The target is a PEBP family protein from Desulfatibacillum, possibly a single domain of it. The site is mostly loops, with a little strand and helix, and the binder is a nanobody.

Target sequence: MNPNGILELTVASSAFEDLETIPFEHTQFGANRSVPLAWEGAPEGVKSYAVVANDPDAPSPRLRLFNFTHWVVFDIPPDMASLEPGLPVKPLLEKGIKQGKNGYGKNGYAGPKPPFGEHRYIFTVYALDAMLGLDPAKTGKKALIKAMRGRILAQGKITGLYKKG

Starting nanobody: QVQLQESGGGLVQAGGSLRLSCAASGNVDSNFPLGWYRQAPGKEREFVAGIRDDDTNYADSVKGRFTISRDNAKNTVYLQMNSLKPEDTAVYYCAAFNVITDILYWGQGTQVTVSS

Folding the sequences together gives this model.
Amino acid sequence: MNPNGILELTVASSAFEDLETIPFEHTQFGANRSVPLAWEGAPEGVKSYAVVANDPDAPSPRLRLFNFTHWVVFDIPPDMASLEPGLPVKPLLEKGIKQGKNGYGKNGYAGPKPPFGEHRYIFTVYALDAMLGLDPAKTGKKALIKAMRGRILAQGKITGLYKKG
Amino acid sequence: QVQLQESGGGLVQAGGSLRLSCAASGNVDSNFPLGWYRQAPGKEREFVAGIRDDDTNYADSVKGRFTISRDNAKNTVYLQMNSLKPEDTAVYYCAAFNVITDILYWGQGTQVTVSS
Repeated sequence: MNPNGILELTVASSAFEDLETIPFEHTQFGANRSVPLAWEGAPEGVKSYAVVANDPDAPSPRLRLFNFTHWVVFDIPPDMASLEPGLPVKPLLEKGIKQGKNGYGKNGYAGPKPPFGEHRYIFTVYALDAMLGLDPAKTGKKALIKAMRGRILAQGKITGLYKKG
Repeated sequence: QVQLQESGGGLVQAGGSLRLSCAASGNVDSNFPLGWYRQAPGKEREFVAGIRDDDTNYADSVKGRFTISRDNAKNTVYLQMNSLKPEDTAVYYCAAFNVITDILYWGQGTQVTVSS
């Protein structure tokens, strides 16, 4: 959905600047630790946040055969404005936060592992007017996007880059 | 191991239609990205369409004219090409990508020629 009136969140990471390289420890080549994210500018009425990390350059920017989902997070409480690094790969985290299936079918963060070229890793944070309450074992990016339609109050993104080597 | 075999290429008049098939053998499931690329004489190979599960992606030059689809029971991916133009003339290659091993597989290609 493309409604007028979706406000902007400012999204940042303490691990990398927008359009800069994601550190090795946050990649599958290193420790595969989830990136820290922080956001500002949430409007009134937010009931939850969601995060989707997506790589549109798979398997390479020239090939772009498919979009790869690196992370699906939802039901983040409205009083939170950040995610700490190094979240475990499991469907249910503390405070009711849920992780859906990534492009490997795992419930959690899969860091950059570009096979060819330099890829963009786009982390989008959505401020929502409801808790979604979806079953994380049955929720990938597609199901999350469908559930968010008509519920997005604000969104913003930060993009990191990674090239093997 | 994955092996890909394209078929269905040929000569067709501009405005016509053609359906390409790519039979995939080996350890392939519906979550395995598959797609079509093409290479015209003297040009680099370019992306045409991709499919993973039921998510599809298209190059801008073919949107609205080409449709990618997949028959999981037959491990076959299809490219329905409508409203063909002479600039669609190329060898069309099927590709598959293993997201676990990062191995990219190519078929041998099938010639599509669109006459004006």

The site includes the target's P59, R62 to F68, G103, Y104, K113, P115, F116, K141 and K142. Numbering runs sequentially along each chain, not by an antibody scheme, and residues are the binder's unless marked as the target's. Every structure and outcome here is computed, and none is measured. Each round alters the incumbent, the best design so far.

## Round 1: G35R and R52S

G35 in CDR1 grazes target L65, while R52 in CDR2 rests against target F68 and hydrogen-bonds to the target's G103 backbone. Are G35R and R52S likely to make the binder stickier?

No, it is predicted to be far less sticky, and no reliable complex emerges. Arginine may not fit where glycine sat, though the loss of R52's contacts could also matter.

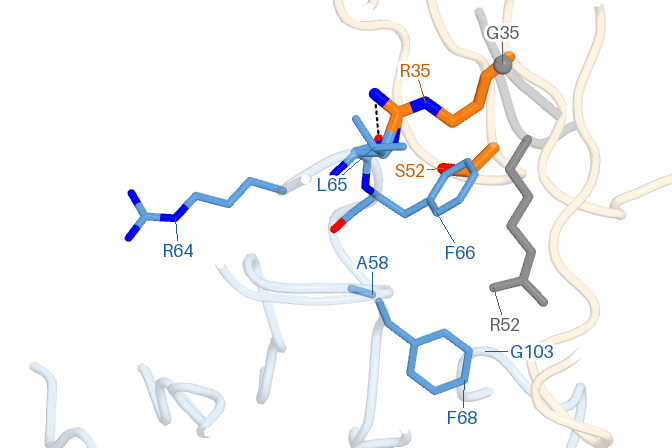
G35R and R52S near target L65, F68 and G103, with old side chains gray, new ones orange and target residues blue. Only one of the repeated predictions is pictured each time, with dashes for its possible hydrogen bonds; only those that persist from model to model count as bonds in the text.

## Round 2: D55F and D102V

D55 in CDR2 only brushes target K142, and D102 in CDR3 lies against target P115. Should we prioritize D55F with D102V?

No, predicted binding falls steeply, and the binder's placement becomes uncertain. Removing two negative charges may be costly at a site bearing several lysines.

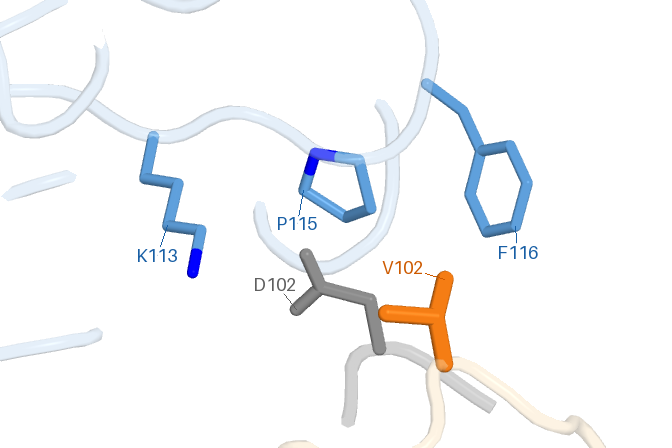
D102V beside target K113, P115 and F116.

## Round 3: P33A and D53R

P33 in CDR1 sits against target L65 and F66, while D53 in CDR2 has no lasting contact. Are P33A and D53R likely to strengthen binding?

Yes, the prediction improves, and both changes enter the incumbent. A33 keeps proline's partners, R53 just reaches target G103, and D54 gains a backbone hydrogen bond to target K142. Either change might help the loops settle.

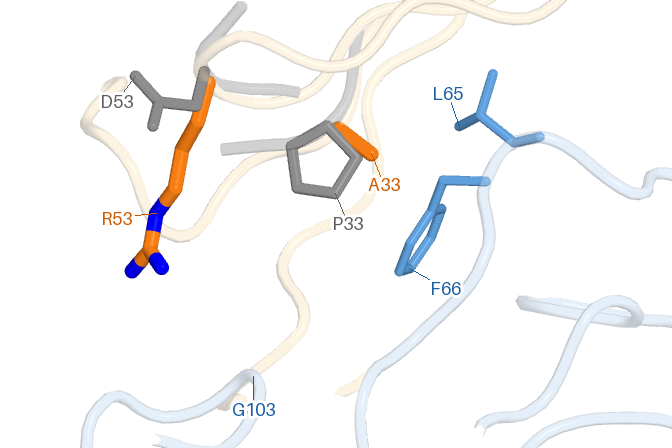
P33A and D53R with target L65, F66 and G103.

## Round 4: R52T and D102Y

R52 now touches target F66 and still bonds to the target's G103 backbone, while D102 meets target P115. Up, down or flat: where do R52T and D102Y send binding?

Down, in the model. Y102 touches target K113 and P115 and hydrogen-bonds to that lysine's backbone, and D55 gains a salt bridge to target K141. T52 keeps target F66, but the bond to target G103 goes, as does D54's backbone bond. The gains apparently fail to cover the losses.

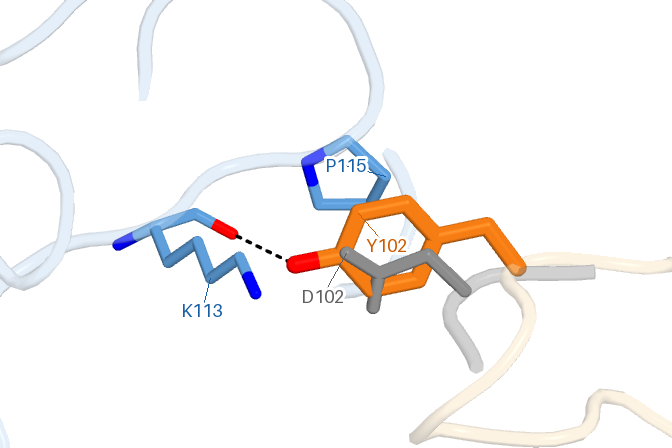
D102Y with target K113 and P115.

## Round 5: L34F and F97W

L34 in CDR1 skims target L65, and F97 in CDR3 nestles among target P59, F66 and P115. Would L34F and F97W make a stickier binder?

No, we expect a much less sticky one. F34 stays marginal, while W97 picks up target A58 and L65 but leaves target P115. V99 loses target F66, and D54 its backbone bond. The larger rings may displace their neighbors.

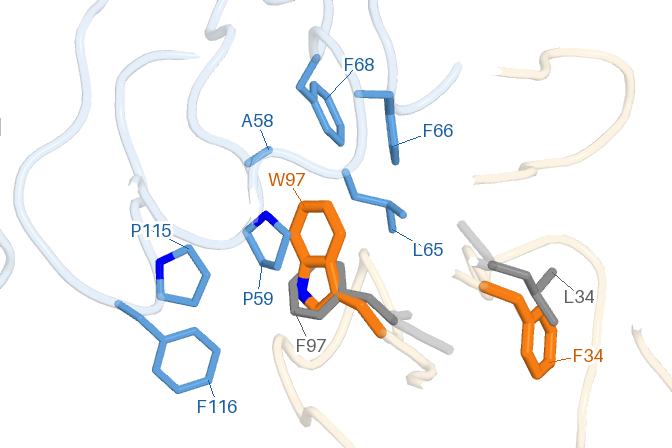
F97W and L34F among target A58, P59, L65, F66 and P115.

## Round 6: A33V and I100W

A33 contacts target L65 and F66, and I100 in CDR3 leans on target Y104. Do A33V and I100W deserve priority?

No, computed binding falls. Both new residues keep the same partners, but F47 loses target R64, R52 loses target F66, and D54's backbone bond disappears. Added bulk plausibly nudges the binder out of register.

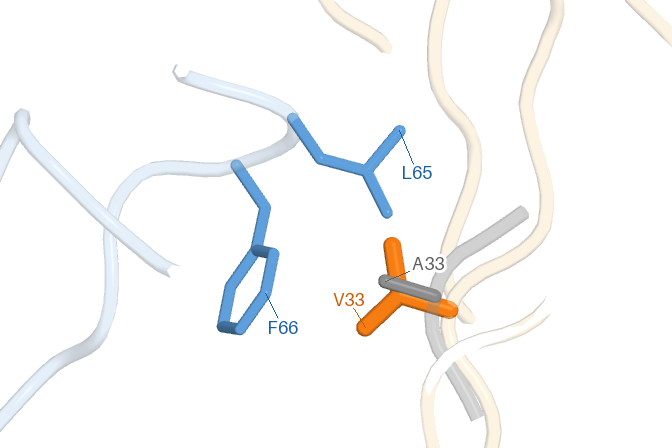
A33V beside target L65 and F66.

## Round 7: R53S and L104N

R53 has faint contact with target G103, as L104 in CDR3 does with target L63. Are R53S and L104N likely to strengthen binding?

No, they are predicted to weaken it greatly, leaving no trustworthy arrangement. Such light contacts do not explain so large a drop.

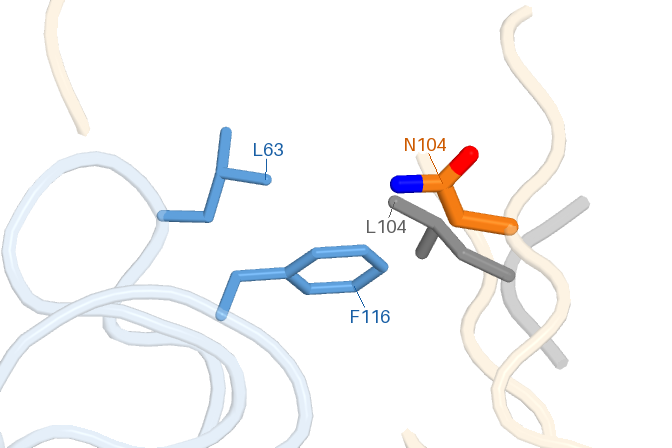
L104N near target L63 and F116.

## Round 8: D55E and V99I

D55 lies at the fringe of target K142, and V99 in CDR3 touches target F66 and F68. Does binding go up, go down or stay flat with D55E and V99I?

Up, by prediction, and this becomes the incumbent. E55 forms a salt bridge with target K141, while I99 meets target F66 and Y104. Each side chain keeps its character and adds a carbon, so extra reach may help at either position.

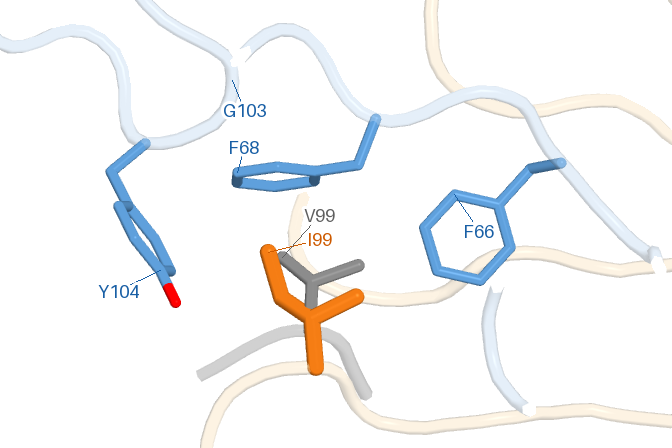
V99I among target F66, F68, G103 and Y104.

## Round 9: G50Y and N57I

In CDR2, G50 grazes target L65 and N57 hydrogen-bonds to the target's R64 backbone. Are G50Y and N57I likely to add stickiness?

No, modelled binding is far poorer, with no dependable docking. Tyrosine may crowd target L65, and isoleucine's side chain cannot hydrogen-bond.

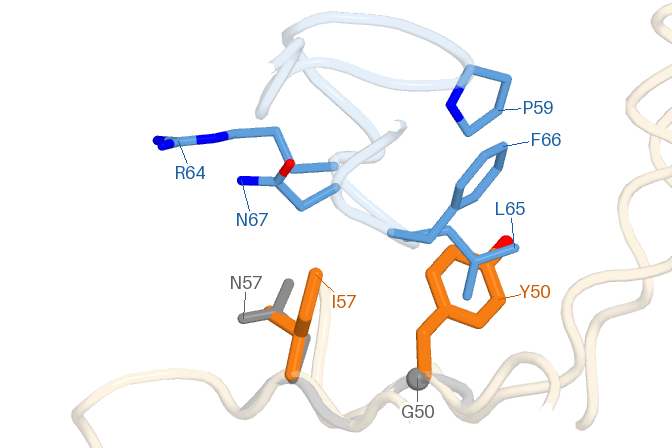
N57I and G50Y, laid onto the earlier design's pose, near target R64, L65 and F66.

## Round 10: F32Y and R52F

F32 in CDR1 has no persistent partner, while R52 still engages target F66 and G103. Should we prioritize F32Y with R52F?

Yes, predicted binding rises, and both are carried forward. Y32 remains unengaged. F52 lies against target F66 without arginine's hydrogen bond, and D54's backbone bond goes, but N57 now bonds to the target's L65 backbone. Contact between aromatic rings is a plausible gain, though F32Y may contribute indirectly.

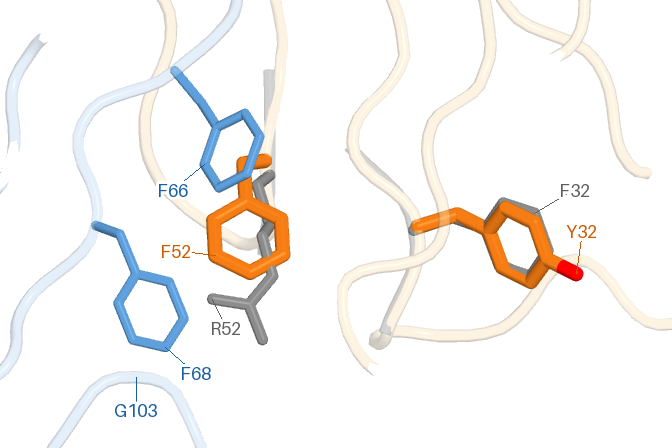
R52F and F32Y with target F66, F68 and G103.

## Round 11: L34W and I99K

L34 hardly meets target L65, whereas I99 presses against target F66 and Y104. Are L34W and I99K likely to tighten binding?

No, the model has it much weaker. K99 keeps those partners and, like F52, gains target F68, but salt bridges vanish from framework E44 to target R62 and from D54 to target K142. A charge among aromatic rings may be costly, or tryptophan may distort CDR1.

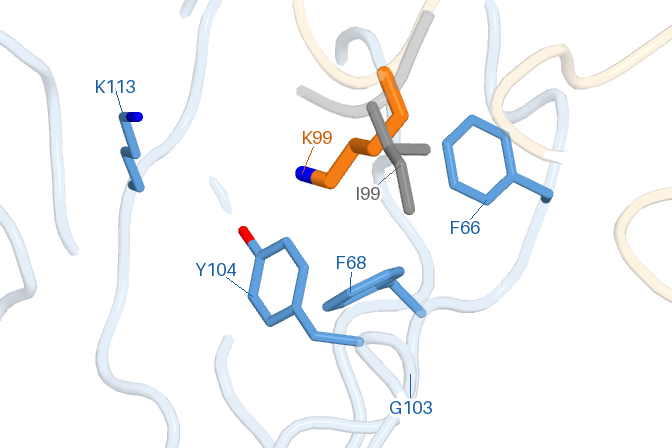
I99K among target F66, F68, Y104 and K113.

## Round 12: F52M and D54P

F52 rests on target F66, and D54 in CDR2 pairs with target K142. Up, down or flat for F52M and D54P?

Down, as computed. M52 and P54 touch the same partners, but without an aromatic ring or a salt bridge. Either loss could matter, as could proline's constraint on the backbone.

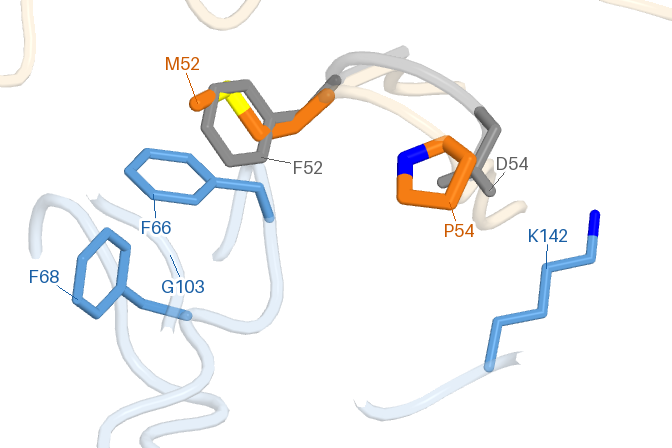
F52M and D54P with target F66 and K142.

## Round 13: G35Y and I100S

G35 sits just within reach of target L65, and I100 contacts target Y104. Might G35Y and I100S make the binder stickier?

No, predicted stickiness drops sharply, and no convincing complex forms. Crowding at position 35 is again a suspect, although serine also gives up isoleucine's nonpolar surface.

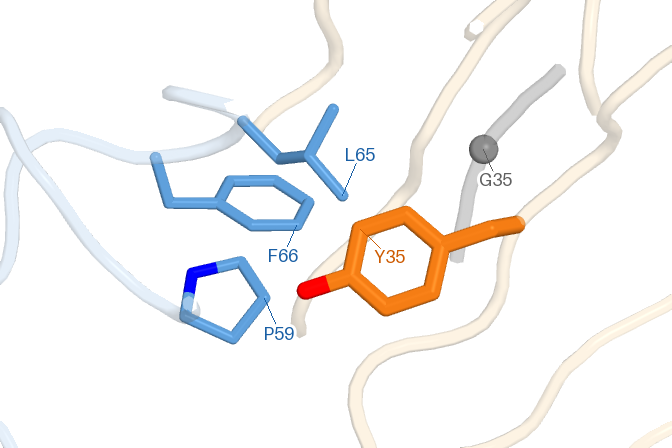
G35Y near target P59, L65 and F66.

## Round 14: V28I and N57K

V28 in CDR1 makes no regular contact, and N57 bonds to the target's L65 backbone. Should V28I with N57K move up our list?

No, expected binding falls a long way. K57 touches target F66 instead, F52 gains target F68 and R53 gains target Y104, but E44, D54 and E55 lose their salt bridges. The longer, positive side chain may shift the whole binder.

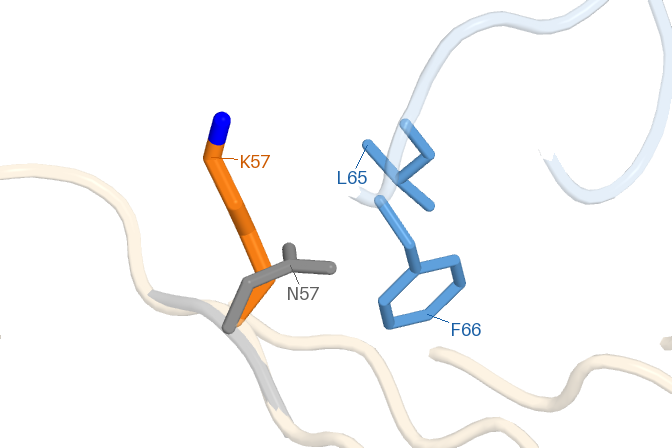
N57K near target L65 and F66, with the old binder laid onto the new pose.

## Round 15: F97D and L104P

F97 sits among target P59, F66 and P115, and L104 brushes target L63. Are F97D and L104P likely to strengthen binding?

No, the prediction is far weaker, with the binder's position unresolved. Aspartate probably suits those nonpolar neighbors poorly, and proline may disturb CDR3.

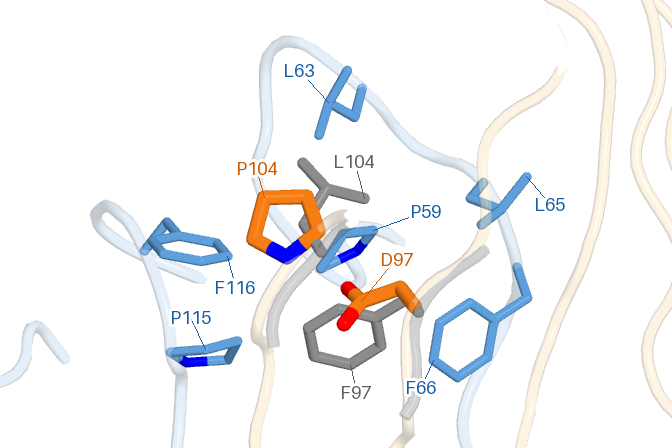
F97D and L104P, laid onto the earlier design's pose, near target P59, L63, F66 and P115.

## Round 16: R53T and D54S

R53 now hydrogen-bonds to the target's G103 backbone, and D54 has its salt bridge to target K142. Up, down or flat with R53T and D54S?

Roughly flat in the model, so the incumbent stays. T53 disengages, but S54 makes a backbone hydrogen bond to target K142 and F52 gains target F68, perhaps offsetting the losses.

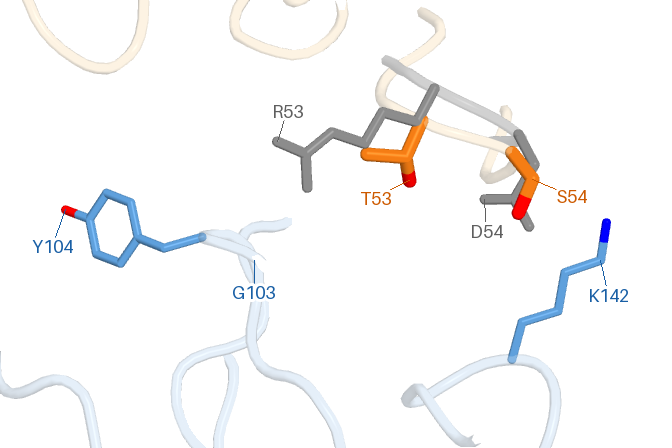
D54S and R53T with target G103, Y104 and K142.

## Round 17: F52H and D54I

F52 lies against target F66, and D54 is paired with target K142. Do F52H and D54I promise a stickier binder?

No, a far less sticky one is predicted. H52 only skims target F66 and G103, and I54 scarcely reaches target K142. A more polar ring beside phenylalanine and a greasy side chain beside lysine both look like poorer matches.

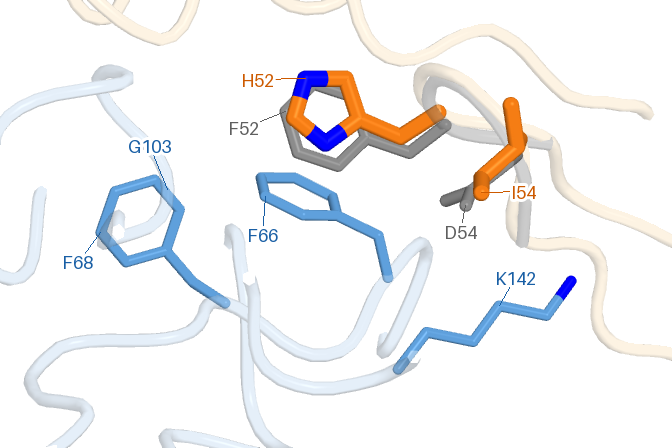
F52H and D54I with target F66, G103 and K142.

## What the target wants

The best design is the incumbent from round 10, carrying F32Y, P33A, R52F, D53R, D55E and V99I. It is predicted to bind far better than the start, and its interface is modelled with confidence.

Final sequence: QVQLQESGGGLVQAGGSLRLSCAASGNVDSNYALGWYRQAPGKEREFVAGIFRDETNYADSVKGRFTISRDNAKNTVYLQMNSLKPEDTAVYYCAAFNIITDILYWGQGTQVTVSS

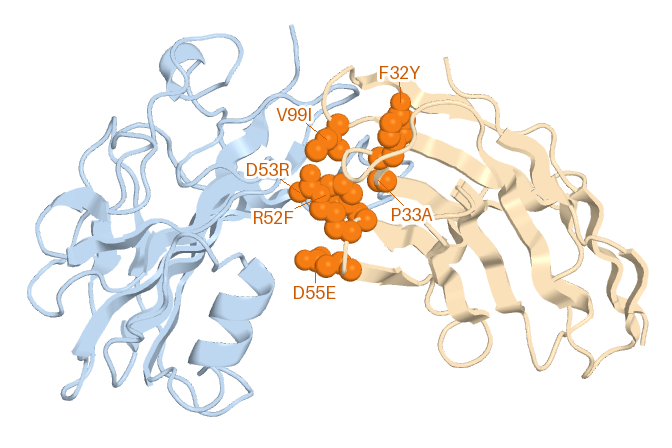
The final complex, with the target pale blue, the binder pale orange and side chains that differ from the start as orange spheres.

Because the changes come in pairs, lessons about single positions are inferences. The predictions favor a nonpolar center around target L65 and F66, with a small alanine at 33, phenylalanines at 52 and 97, and isoleucine at 99. I99 and I100 cover target Y104, and D102 meets target P115. The framework's Y37, F47 and W106, never varied, together hold target L63 and L65.

Around that center, the predictions favor asparagine at 57 to bond with the target's backbone, and acids facing positive charges: E44 with target R62, D54 with target K142 and E55 with target K141. R53 and D54 appear replaceable, since threonine and serine together do about as well.

The designs that fare worse suggest what to avoid: bulk at glycines 35 and 50, large rings at 34, tryptophan or aspartate at 97, lysine at 99, proline or isoleucine at 54, and replacing N57, I100, D102 or L104. Even a residue with little direct contact may be preserving the space or loop shape that the modelled interface needs.